# Fitting an antibody to the loops of a Velvet domain

How does an antibody grip a surface made mostly of loops? This site, on a Velvet domain-containing protein from Glomeromycetes, mixes nonpolar prolines with acidic side chains, small hydroxyl groups and exposed backbone. Covering it means displacing water from polar groups that then need new partners.

Target: MAISSSSDRHLSHFVLESLPPMIYRLEVSQQPIRARMCGFGDKDRRPIDPPPVVRLLVSTADGTPVPESSVDHSMMIVHAGLWSENRTEERSLVINPSSIPTQSTGPSSTVMSLNAPSCTRNLMGHCTSSAYVLNNNLGQQGIYFIFQDLSVRTEGTFTLKFSFCDVKGLLVRSLSGYTNSRGSVAAEVYSAPFKVYSAKKFPGMTGTKRAT

Starting antibody Fv: VH: DVQLQESGPSLVKPSQTLSLTCSVTGDSRDLVGWSWIRKFPGNRLEYMGFVNSDGLTAYNPSLKSRISITRDTSKNQYYLDLNSVTTEDTATYYCANLAKDYWGQGTLVTVSA VL: DIVLTQSPATLSVTPGNSVSLSCRASQSIRTFLHWYQQKSHESPRLLIKYASILESGIPSRFSGSGSGTDFTLSINSVETEDFGMYFCQQPFTNAYTFGGGTKLEIK

Co-folded model of the target and the binder:
């Protein structure tokens, strides 16, 4: 059914213009190795080292690579989430220890109902990255997403889950009235496990220099 | 090195099913999609369809009611079935990975009573 | 279906001269057009991908241009090894199609 009038013909053409069906795949091109925990204070953030870098690979449905010049990357994003080492549990939220009533464990306290524990984010920093276009050694362009300032509040061993979405495709579907569901993730990948250390145990930065 | 080889009957009777196999040898683990293309007498090419490593298929609409492309990943083999053939299905059939421009050498299938 | 119309159907050329082959799409396919060569008794061979990107190993006398609906394959200084069939092909939709072909032959 046509959904446009003559006065909206230009916008309706844009909205109804088909996008070529593409296959997306993510690669982690620079793995996180370690981090120093940043705790629950407001100030001392220690980024994951080295900064994770994710590459997007785009192909036509048969697997033929699509060059960057044939892809509109202006509204492409990747989101980073914090997951358990074995990839089974989301670890993005954690109970703030300062919100736990310490008197609730005491025998004379009945005040727990007044101070319920609160959750806060465990993965801090800019968890959503926009596309960069970079050339490799062979002059081939690639689409990359860089996470320069992610940090983790608590010690442990984790993975990052990277989820790719093209917001332009979601906007076109939303304007066309296709579905109420907006969480269309087109590709995902997990990092290798990385360890988050307490300040006392932190072994220092990776052998890969940050200036590189 | 990756090599593709088509195999199957060279003669099929009308109304039968044409069944071809594409056997892939060599290190093909990074290859995603496998296509079937045919060349008619008169040198016209027709794209028939593909199957991806994820099981996604797409078929030429003119063949959609008659075609099936399947895979056996344990054997590294890809199959074309074309039902209810007529003499107009006489062609040289190729399997290909278009991403790397790998093609089999082609197999001529004649449909004749 | 996206129809690709190639012209001319046959093109005769003396080696050393330059030629251009045309492919017109029935609707815009942006730059999603590939060019293939097929010589007698051989499988097709990719020359140009995405309208203008020369495939590795293909001589630089081949070039491609165009976008939208009108595309051109150019061969500068045709060599005797270039004679054969040339096809355009679109991967814009999952219903891939080929053009009808242009035969390049010696004059």
């Amino acid at each position: 059914m046509a959904i446009s009038s003559s006065s909206d013909r230009h916008l309706s053409h844009f909205v109804l213009e088909s996008l070529p069906p593409m296959i997306y795949r993510l690669e982690v091109s620079q793995q996180p190795i370690r981090a120093r925990m940043c705790g629950f204070g407001d100030k001392d953030r220690r980024p994951i080292d080295p900064p994770p870098v994710v590459r997007l690979l785009v192909s036509t449905a048969d697997g033929t690579p699509v060059p960057e010049s044939s892809v509109d990357h202006s509204m492409m994003i990747v989101h980073a989430g914090l997951w358990s080492e074995n990839r089974t549990e989301e670890r993005s939220l954690v109970i703030n220890p300062s919100s736990i009533p310490t008197q609730s464990t005491g025998p004379s306290s009945t005040v727990m109902s007044l101070n319920a524990p609160s959750c806060t984010r465990n993965l801090m920093g800019h968890c959503t990255s926009s596309a960069y276009v970079l050339n490799n050694n062979l002059g081939q362009q690639g689409i990359y997403f860089i996470f320069q300032d992610l940090s983790v509040r608590t010690e442990g061993t984790f993975t990052l889950k990277f989820s790719f979405c093209d917001v332009k495709g979601l906007l076109v579907r939303s304007l066309s009235g296709y579905t109420n569901s907006r969480g269309s993730v087109a590709a995902e990948v997990y990092s290798a496990p990385f360890k988050v250390y307490s300040a006392k145990k932190f072994p220092g930065m990776t052998g890969t220099k940050r200036a590189t | 090195d990756v090599q593709l080889q088509e195999s199957g009957p060279s003669l099929v009777k009308p109304s039968q099913t044409l069944s071809l196999t594409c056997s892939v040898t060599g290190d093909s683990r990074d290859l995603v999609g496998w296509s079937w293309i045919r060349k008619f007498p008169g040198n016209r090419l027709e794209y028939m369809g593909f199957v991806n490593s994820d099981g996604l298929t797409a078929y030429n609409p003119s063949l959609k009611s008659r075609i099936s492309i399947t895979r056996d990943t344990s054997k590294n083999q890809y199959y074309l079935d074309l039902n209810s053939v007529t003499t107009e299905d006489t062609a040289t059939y190729y399997c290909a990975n278009l991403a790397k421009d790998y093609w089999g050498q082609g197999t001529l299938v004649t449909v004749s009573a | 279906d996206i129809v690709l119309t190639q012209s001319p159907a046959t093109l005769s050329v003396t080696p050393g001269n330059s030629v251009s082959l045309s492919c017109r799409a029935s609707q815009s396919i942006r730059t999603f057009l590939h060019w293939y060569q097929q010589k007698s008794h051989e499988s097709p061979r990719l020359l140009i991908k995405y309208a203008s990107i020369l495939e590795s190993g293909i001589p630089s006398r081949f070039s491609g241009s165009g976008s939208g609906t009108d595309f051109t394959l150019s061969i500068n200084s045709v060599e005797t090894e270039d004679f054969g069939m040339y096809f355009c092909q679109q991967p814009f939709t999952n219903a891939y199609t080929f053009g009808g072909g242009t035969k390049l032959e010696i004059k």

All structures and outcomes here come from computer prediction, and no binding has been measured. Numbering is sequential along each chain, and VH and VL mark the antibody's residues. Each round is compared with the working design, the best so far.

## CDR-L3 and its surroundings

Q: What comes of swapping VH Thr57 to Ile, VL Phe92 to Tyr and VL Asn94 to Asp?

A: A predicted gain, and all three carry forward. In CDR-L3, VL Tyr92 and Asp94 lie against target Pro20 and Pro21, as their predecessors did. VH position 57 makes no lasting contact either way. Hydrogen bonding to the backbone of target Ala61 passes from VH Asn52 to VL Tyr96, and VH Gly33 loses its bond to target Asp62. These contacts leave the gain unexplained.

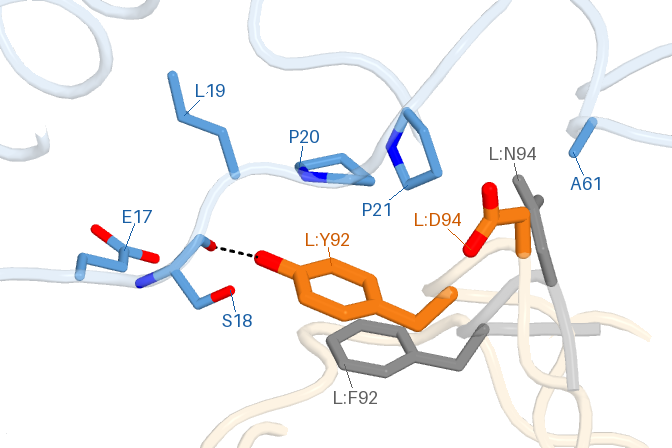
VL Phe92 to Tyr and Asn94 to Asp near target Pro20 and Pro21, with old side chains gray, new ones orange and the target blue. Here and below, any dashes link polar atoms that lie close in one sampled model; only those that persist from model to model count as bonds in the text.

Q: How does the design fare with VH Leu98 to Asn, VL Ile53 to Tyr and VL Pro91 to Arg?

A: It takes a large predicted loss. Previously, VH Leu98 grazed target Asp62 and Thr64, VL Ile53 met target Pro67, and VL Pro91 rested against target Thr60. The variant cannot be placed reliably, so its contacts are unknown.

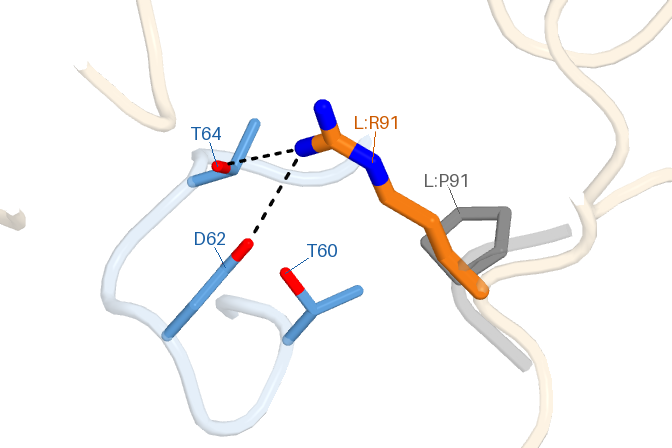
VL Pro91 to Arg beside target Thr60, Asp62 and Thr64.

## The heavy-chain periphery

Q: What follows from VH Ser28 to Thr and VH Asp101 to Asn?

A: The result is a predicted gain, and both join the working design. Neither position, in CDR-H1 and CDR-H3 respectively, holds a contact before or after. Elsewhere, VL Arg30 gains a hydrogen bond to the backbone of target Ser18 and VL Tyr92 reaches target Pro21, while VL Ile53 slips from target Pro67. Any effect is presumably indirect.

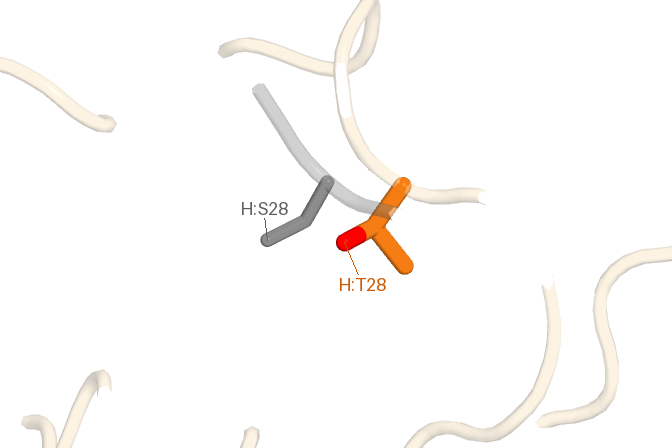
VH Ser28 to Thr, with no target residue near enough to draw.

## The aromatic contacts

Q: What happens with VH Phe50 to Gln, VL Arg30 to His and VL Phe32 to Asp?

A: A large predicted loss, with no dependable pose. VH Phe50 in CDR-H2 had covered target Ala61 and Asp62. In CDR-L1, VL Arg30 had formed a salt bridge with target Glu17, and VL Phe32 had touched target Met22, Thr60 and Val66. Trading rings for polar groups and shortening the arginine could each be costly.

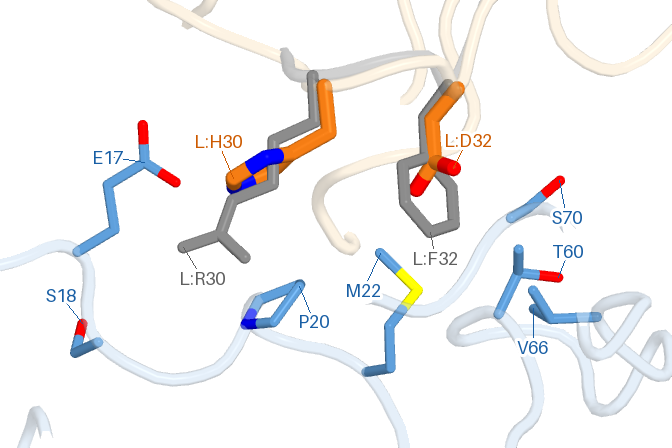
VL Arg30 to His and Phe32 to Asp, laid onto the earlier pose, near target Glu17, Pro20, Met22 and Val66.

Q: And VL Phe32 to Trp, Pro91 to Ile and Tyr96 to Lys?

A: Here the predicted loss is large. VL Trp32 spreads to target Leu19, Pro20 and Ser70 but leaves target Thr60, as does VL Ile91. VL Lys96 forms a salt bridge with target Asp62, replacing the tyrosine's hydrogen bonds to target Thr60, Ala61 and Asp62. A charge pair may be a poor substitute for that network.

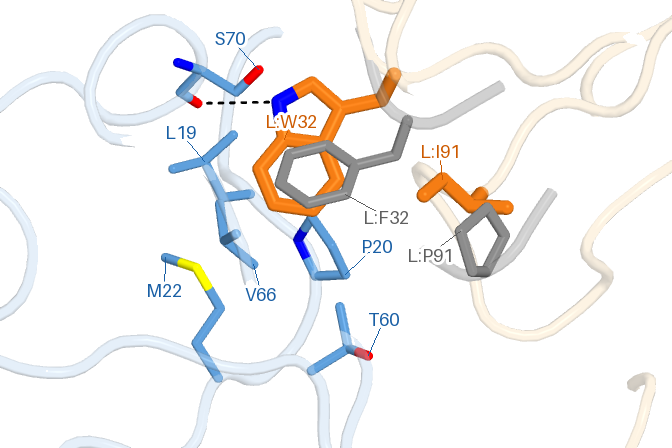
VL Phe32 to Trp and Pro91 to Ile among target Leu19, Pro20, Met22, Thr60, Val66 and Ser70.

## CDR-L2 and the helical edge

Q: Where do VH Lys100 to Glu, VH Asn101 to His and VL Ile53 to Tyr lead?

A: To a large predicted loss and an unresolved pose. The two CDR-H3 positions had no stable contacts, and VL Ile53 only brushed target Pro67 and Ser69. Reversing a positive charge may be unfavorable near an acidic site, though the old contacts offer little explanation.

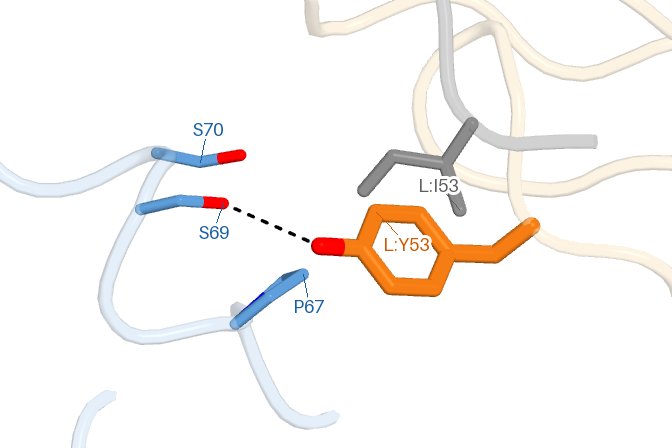
VL Ile53 to Tyr beside target Pro67, Ser69 and Ser70.

Q: What if VL Ile53 to Tyr and Pro91 to Arg accompany VH Val32 to Tyr?

A: The trio gives a predicted loss. In CDR-H1, VH Tyr32 extends the valine's contact with target Gly63 to Asp62. VL Tyr53 hydrogen-bonds to target Ser69, and VL Arg91 leaves target Thr60 to bond with Thr64. However, VL Arg30 loses its links to target Glu17 and Ser18, suggesting that one loop is engaged at the other's expense.

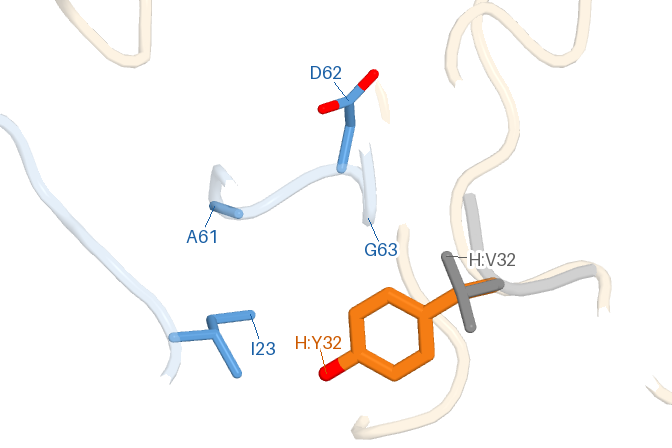
VH Val32 to Tyr near target Ala61, Asp62 and Gly63, with the old binder laid onto the new pose.

## Around target Thr60 and Asp62

Q: What is the effect of VH Ser35 to Pro with VL Pro91 to Lys?

A: A predicted loss. VH position 35 gives up its faint contact with target Asp62. VL Lys91 trades packing against target Thr60 for a salt bridge to Asp62 and a hydrogen bond to Thr64. VL Arg30 again lets go of target Glu17 and Ser18, which may outweigh the new bonds.

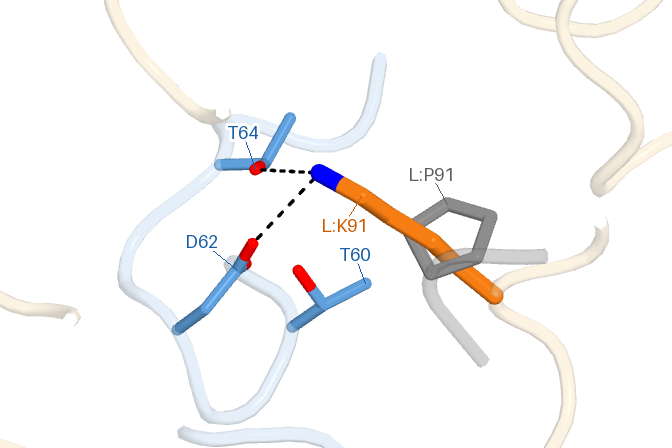
VL Pro91 to Lys beside target Thr60, Asp62 and Thr64.

Q: How do VL Phe32 to Leu, Asp94 to Leu and Tyr96 to Ile turn out?

A: They bring a large predicted loss, and no trustworthy pose emerges. VL Asp94 had merely skimmed target Ala61, but both rings were well engaged. Isoleucine has no hydroxyl to offer target Thr60 and Asp62, a plausible contributor.

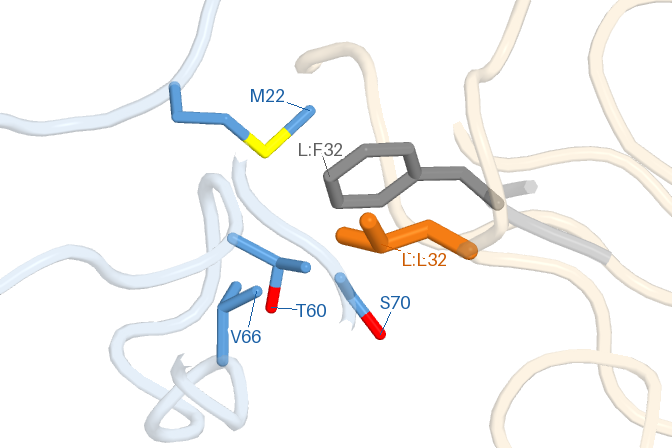
VL Phe32 to Leu, laid onto the earlier pose, near target Met22, Thr60, Val66 and Ser70.

Q: What about VH Leu56 to Lys and VL Pro91 to Gly?

A: This pair yields a predicted loss. VH Lys56 just reaches target Ala61, where leucine had no lasting contact. VL Gly91 scarcely meets target Thr60, and VL Arg30 parts from target Ser18 and Pro20. Since larger and smaller replacements both appear in losses, proline may supply a useful fit and rigidity.

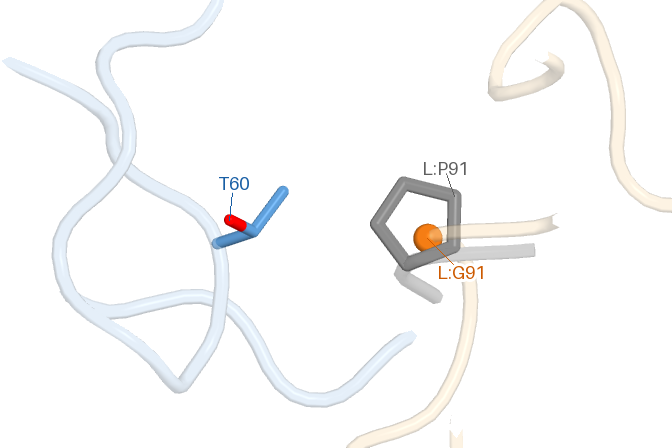
VL Pro91 to Gly beside target Thr60.

## Rings and hydroxyls

Q: What happens when VL Tyr50 and Tyr92 are each swapped to Phe?

A: The prediction is essentially unchanged, and the working design stays. In CDR-L2, VL Phe50 cannot hydrogen-bond to the backbone of target Pro65, but keeps Val66 and Pro67 and adds Thr60 and Thr64. VL Phe92 retains target Pro20 while losing Pro21 and Met22. New packing may offset what is lost.

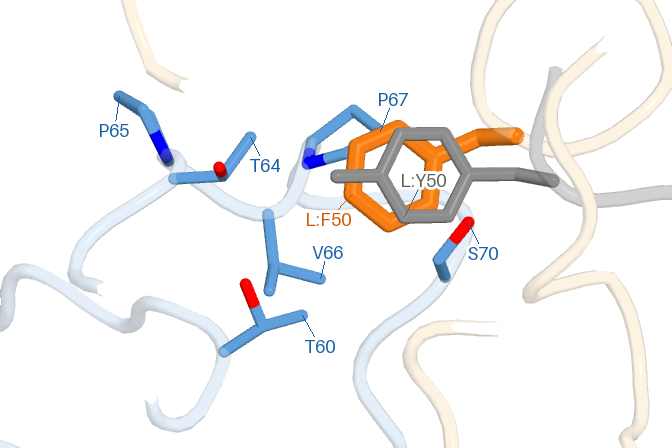
VL Tyr50 to Phe among target Thr60, Thr64, Pro65, Val66, Pro67 and Ser70.

Q: What results from VH Phe50 to Tyr, VH Leu98 to Phe and VL Phe32 to Leu?

A: A predicted loss follows. VH Tyr50 keeps its packing and bonds to the backbone of target Ala61, while VL Tyr96 loses its bond there. VH position 98 remains marginal. VL Leu32 holds target Met22 but misses Thr60 and Val66, so it may be too small to span both loops.

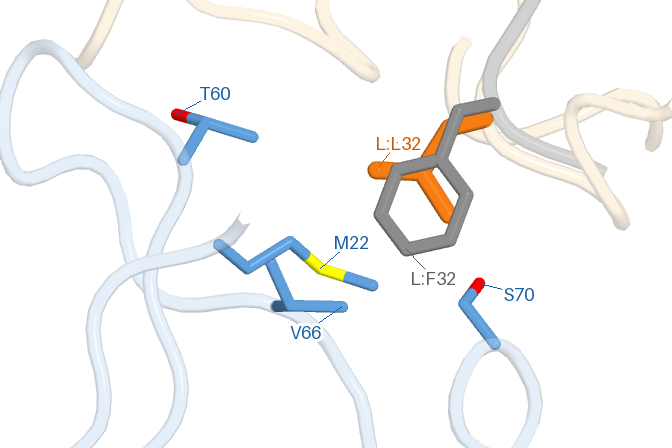
VL Phe32 to Leu near target Met22, Thr60, Val66 and Ser70.

## Small side chains at the interface

Q: How does the design respond to VH Gly33 to Ala, VH Ser53 to Lys and VL Thr31 to Leu?

A: With a predicted gain, and all three are kept. VH Ala33 and VL Leu31 turn glancing contacts into packing, against target Asp62 and Ser70 respectively. VH position 53 stays out of contact. VH Asn52 gains a bond to the backbone of target Asp62, although VL Tyr50 and Tyr96 lose theirs to target Pro65 and Ala61. Filling small gaps may help, but no swap is isolated.

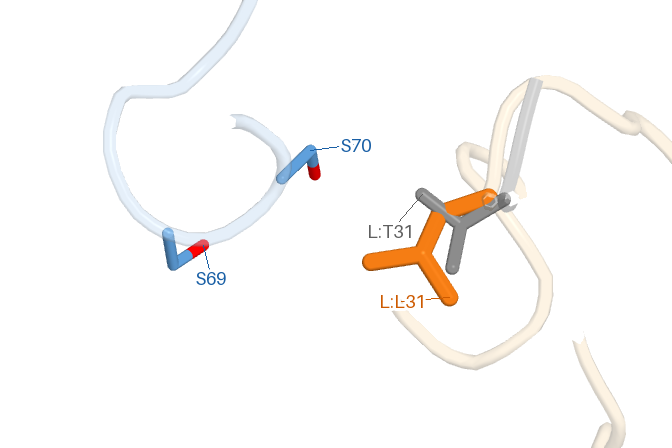
VL Thr31 to Leu beside target Ser69 and Ser70.

Q: What do VH Ala99 to Arg and VL Tyr96 to Trp do?

A: They produce a predicted loss. In CDR-H3, VH Arg99 keeps target Thr64 and adds Pro65. VL Trp96 still lies against target Asp62 but loses the hydrogen bonds to it and to Thr60, suggesting that a ring alone is insufficient.

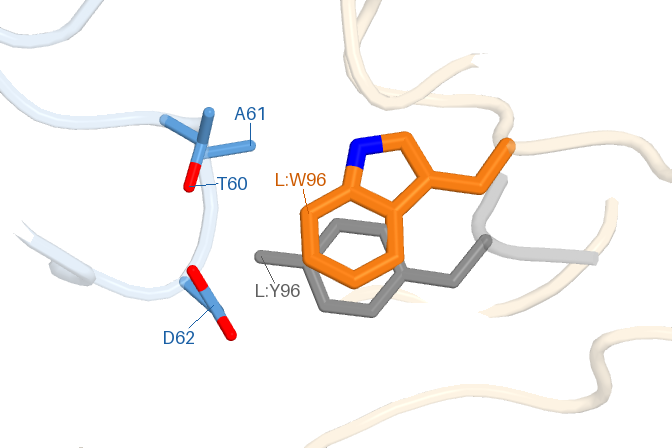
VL Tyr96 to Trp beside target Thr60, Ala61 and Asp62.

Q: And VH Ala99 to Val with VL Tyr92 to Phe?

A: The predicted loss is large, and the pose is uncertain. VH Ala99 had met target Thr64, and VL Tyr92 had covered target Pro20, Pro21 and Met22. VL Phe92 appeared earlier in a neutral round, so the branched valine is the likelier cause, though this is untested alone.

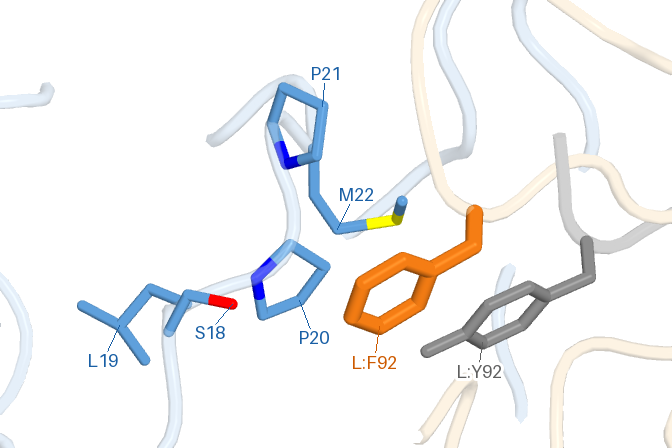
VL Tyr92 to Phe beside target Ser18, Leu19, Pro20, Pro21 and Met22.

## What the target asks of a binder

The best design carries VH Thr28, Ala33, Lys53, Ile57 and Asn101, with VL Leu31, Tyr92 and Asp94. It shows a large predicted gain over the start, with moderate confidence in its interface.

Final design: VH: DVQLQESGPSLVKPSQTLSLTCSVTGDTRDLVAWSWIRKFPGNRLEYMGFVNKDGLIAYNPSLKSRISITRDTSKNQYYLDLNSVTTEDTATYYCANLAKNYWGQGTLVTVSA VL: DIVLTQSPATLSVTPGNSVSLSCRASQSIRLFLHWYQQKSHESPRLLIKYASILESGIPSRFSGSGSGTDFTLSINSVETEDFGMYFCQQPYTDAYTFGGGTKLEIK

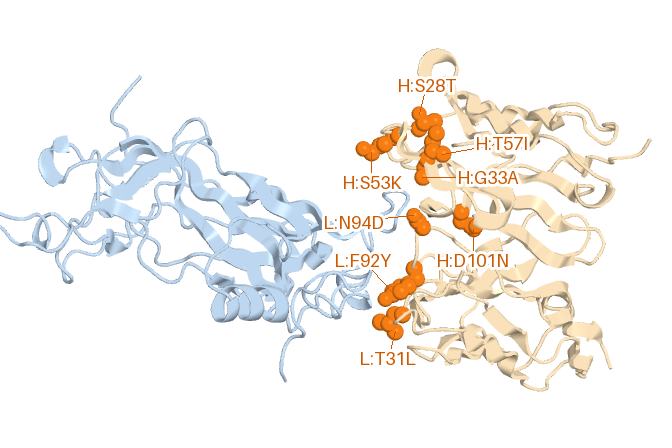
The final complex, with the target pale blue, the binder pale orange and changed side chains as orange spheres.

Because swaps came in groups, preferences at single positions remain inferences. The predictions favor holding both target loops at once. Around target Thr60 and Asp62, they favor a hydrogen-bonding tyrosine at VL 96, proline at VL 91, phenylalanine at VH 50 and asparagine at VH 52, with small alanines at VH 33 and 99.

A phenylalanine at VL 32 links target Met22 to Thr60 and Val66. Rings at VL 92 and VL 50 cover the target's prolines, with less evidence that their hydroxyls matter. Arginine at VL 30 reaches target Ser18 and Pro20, and leucine at VL 31 suits target Ser70.

The predictions argue against replacing VL Phe32, Pro91 or Tyr96, enlarging VH Ala99, or putting tyrosine at VL 53. They also disfavor adding a salt bridge to target Asp62 at the cost of the surrounding contacts.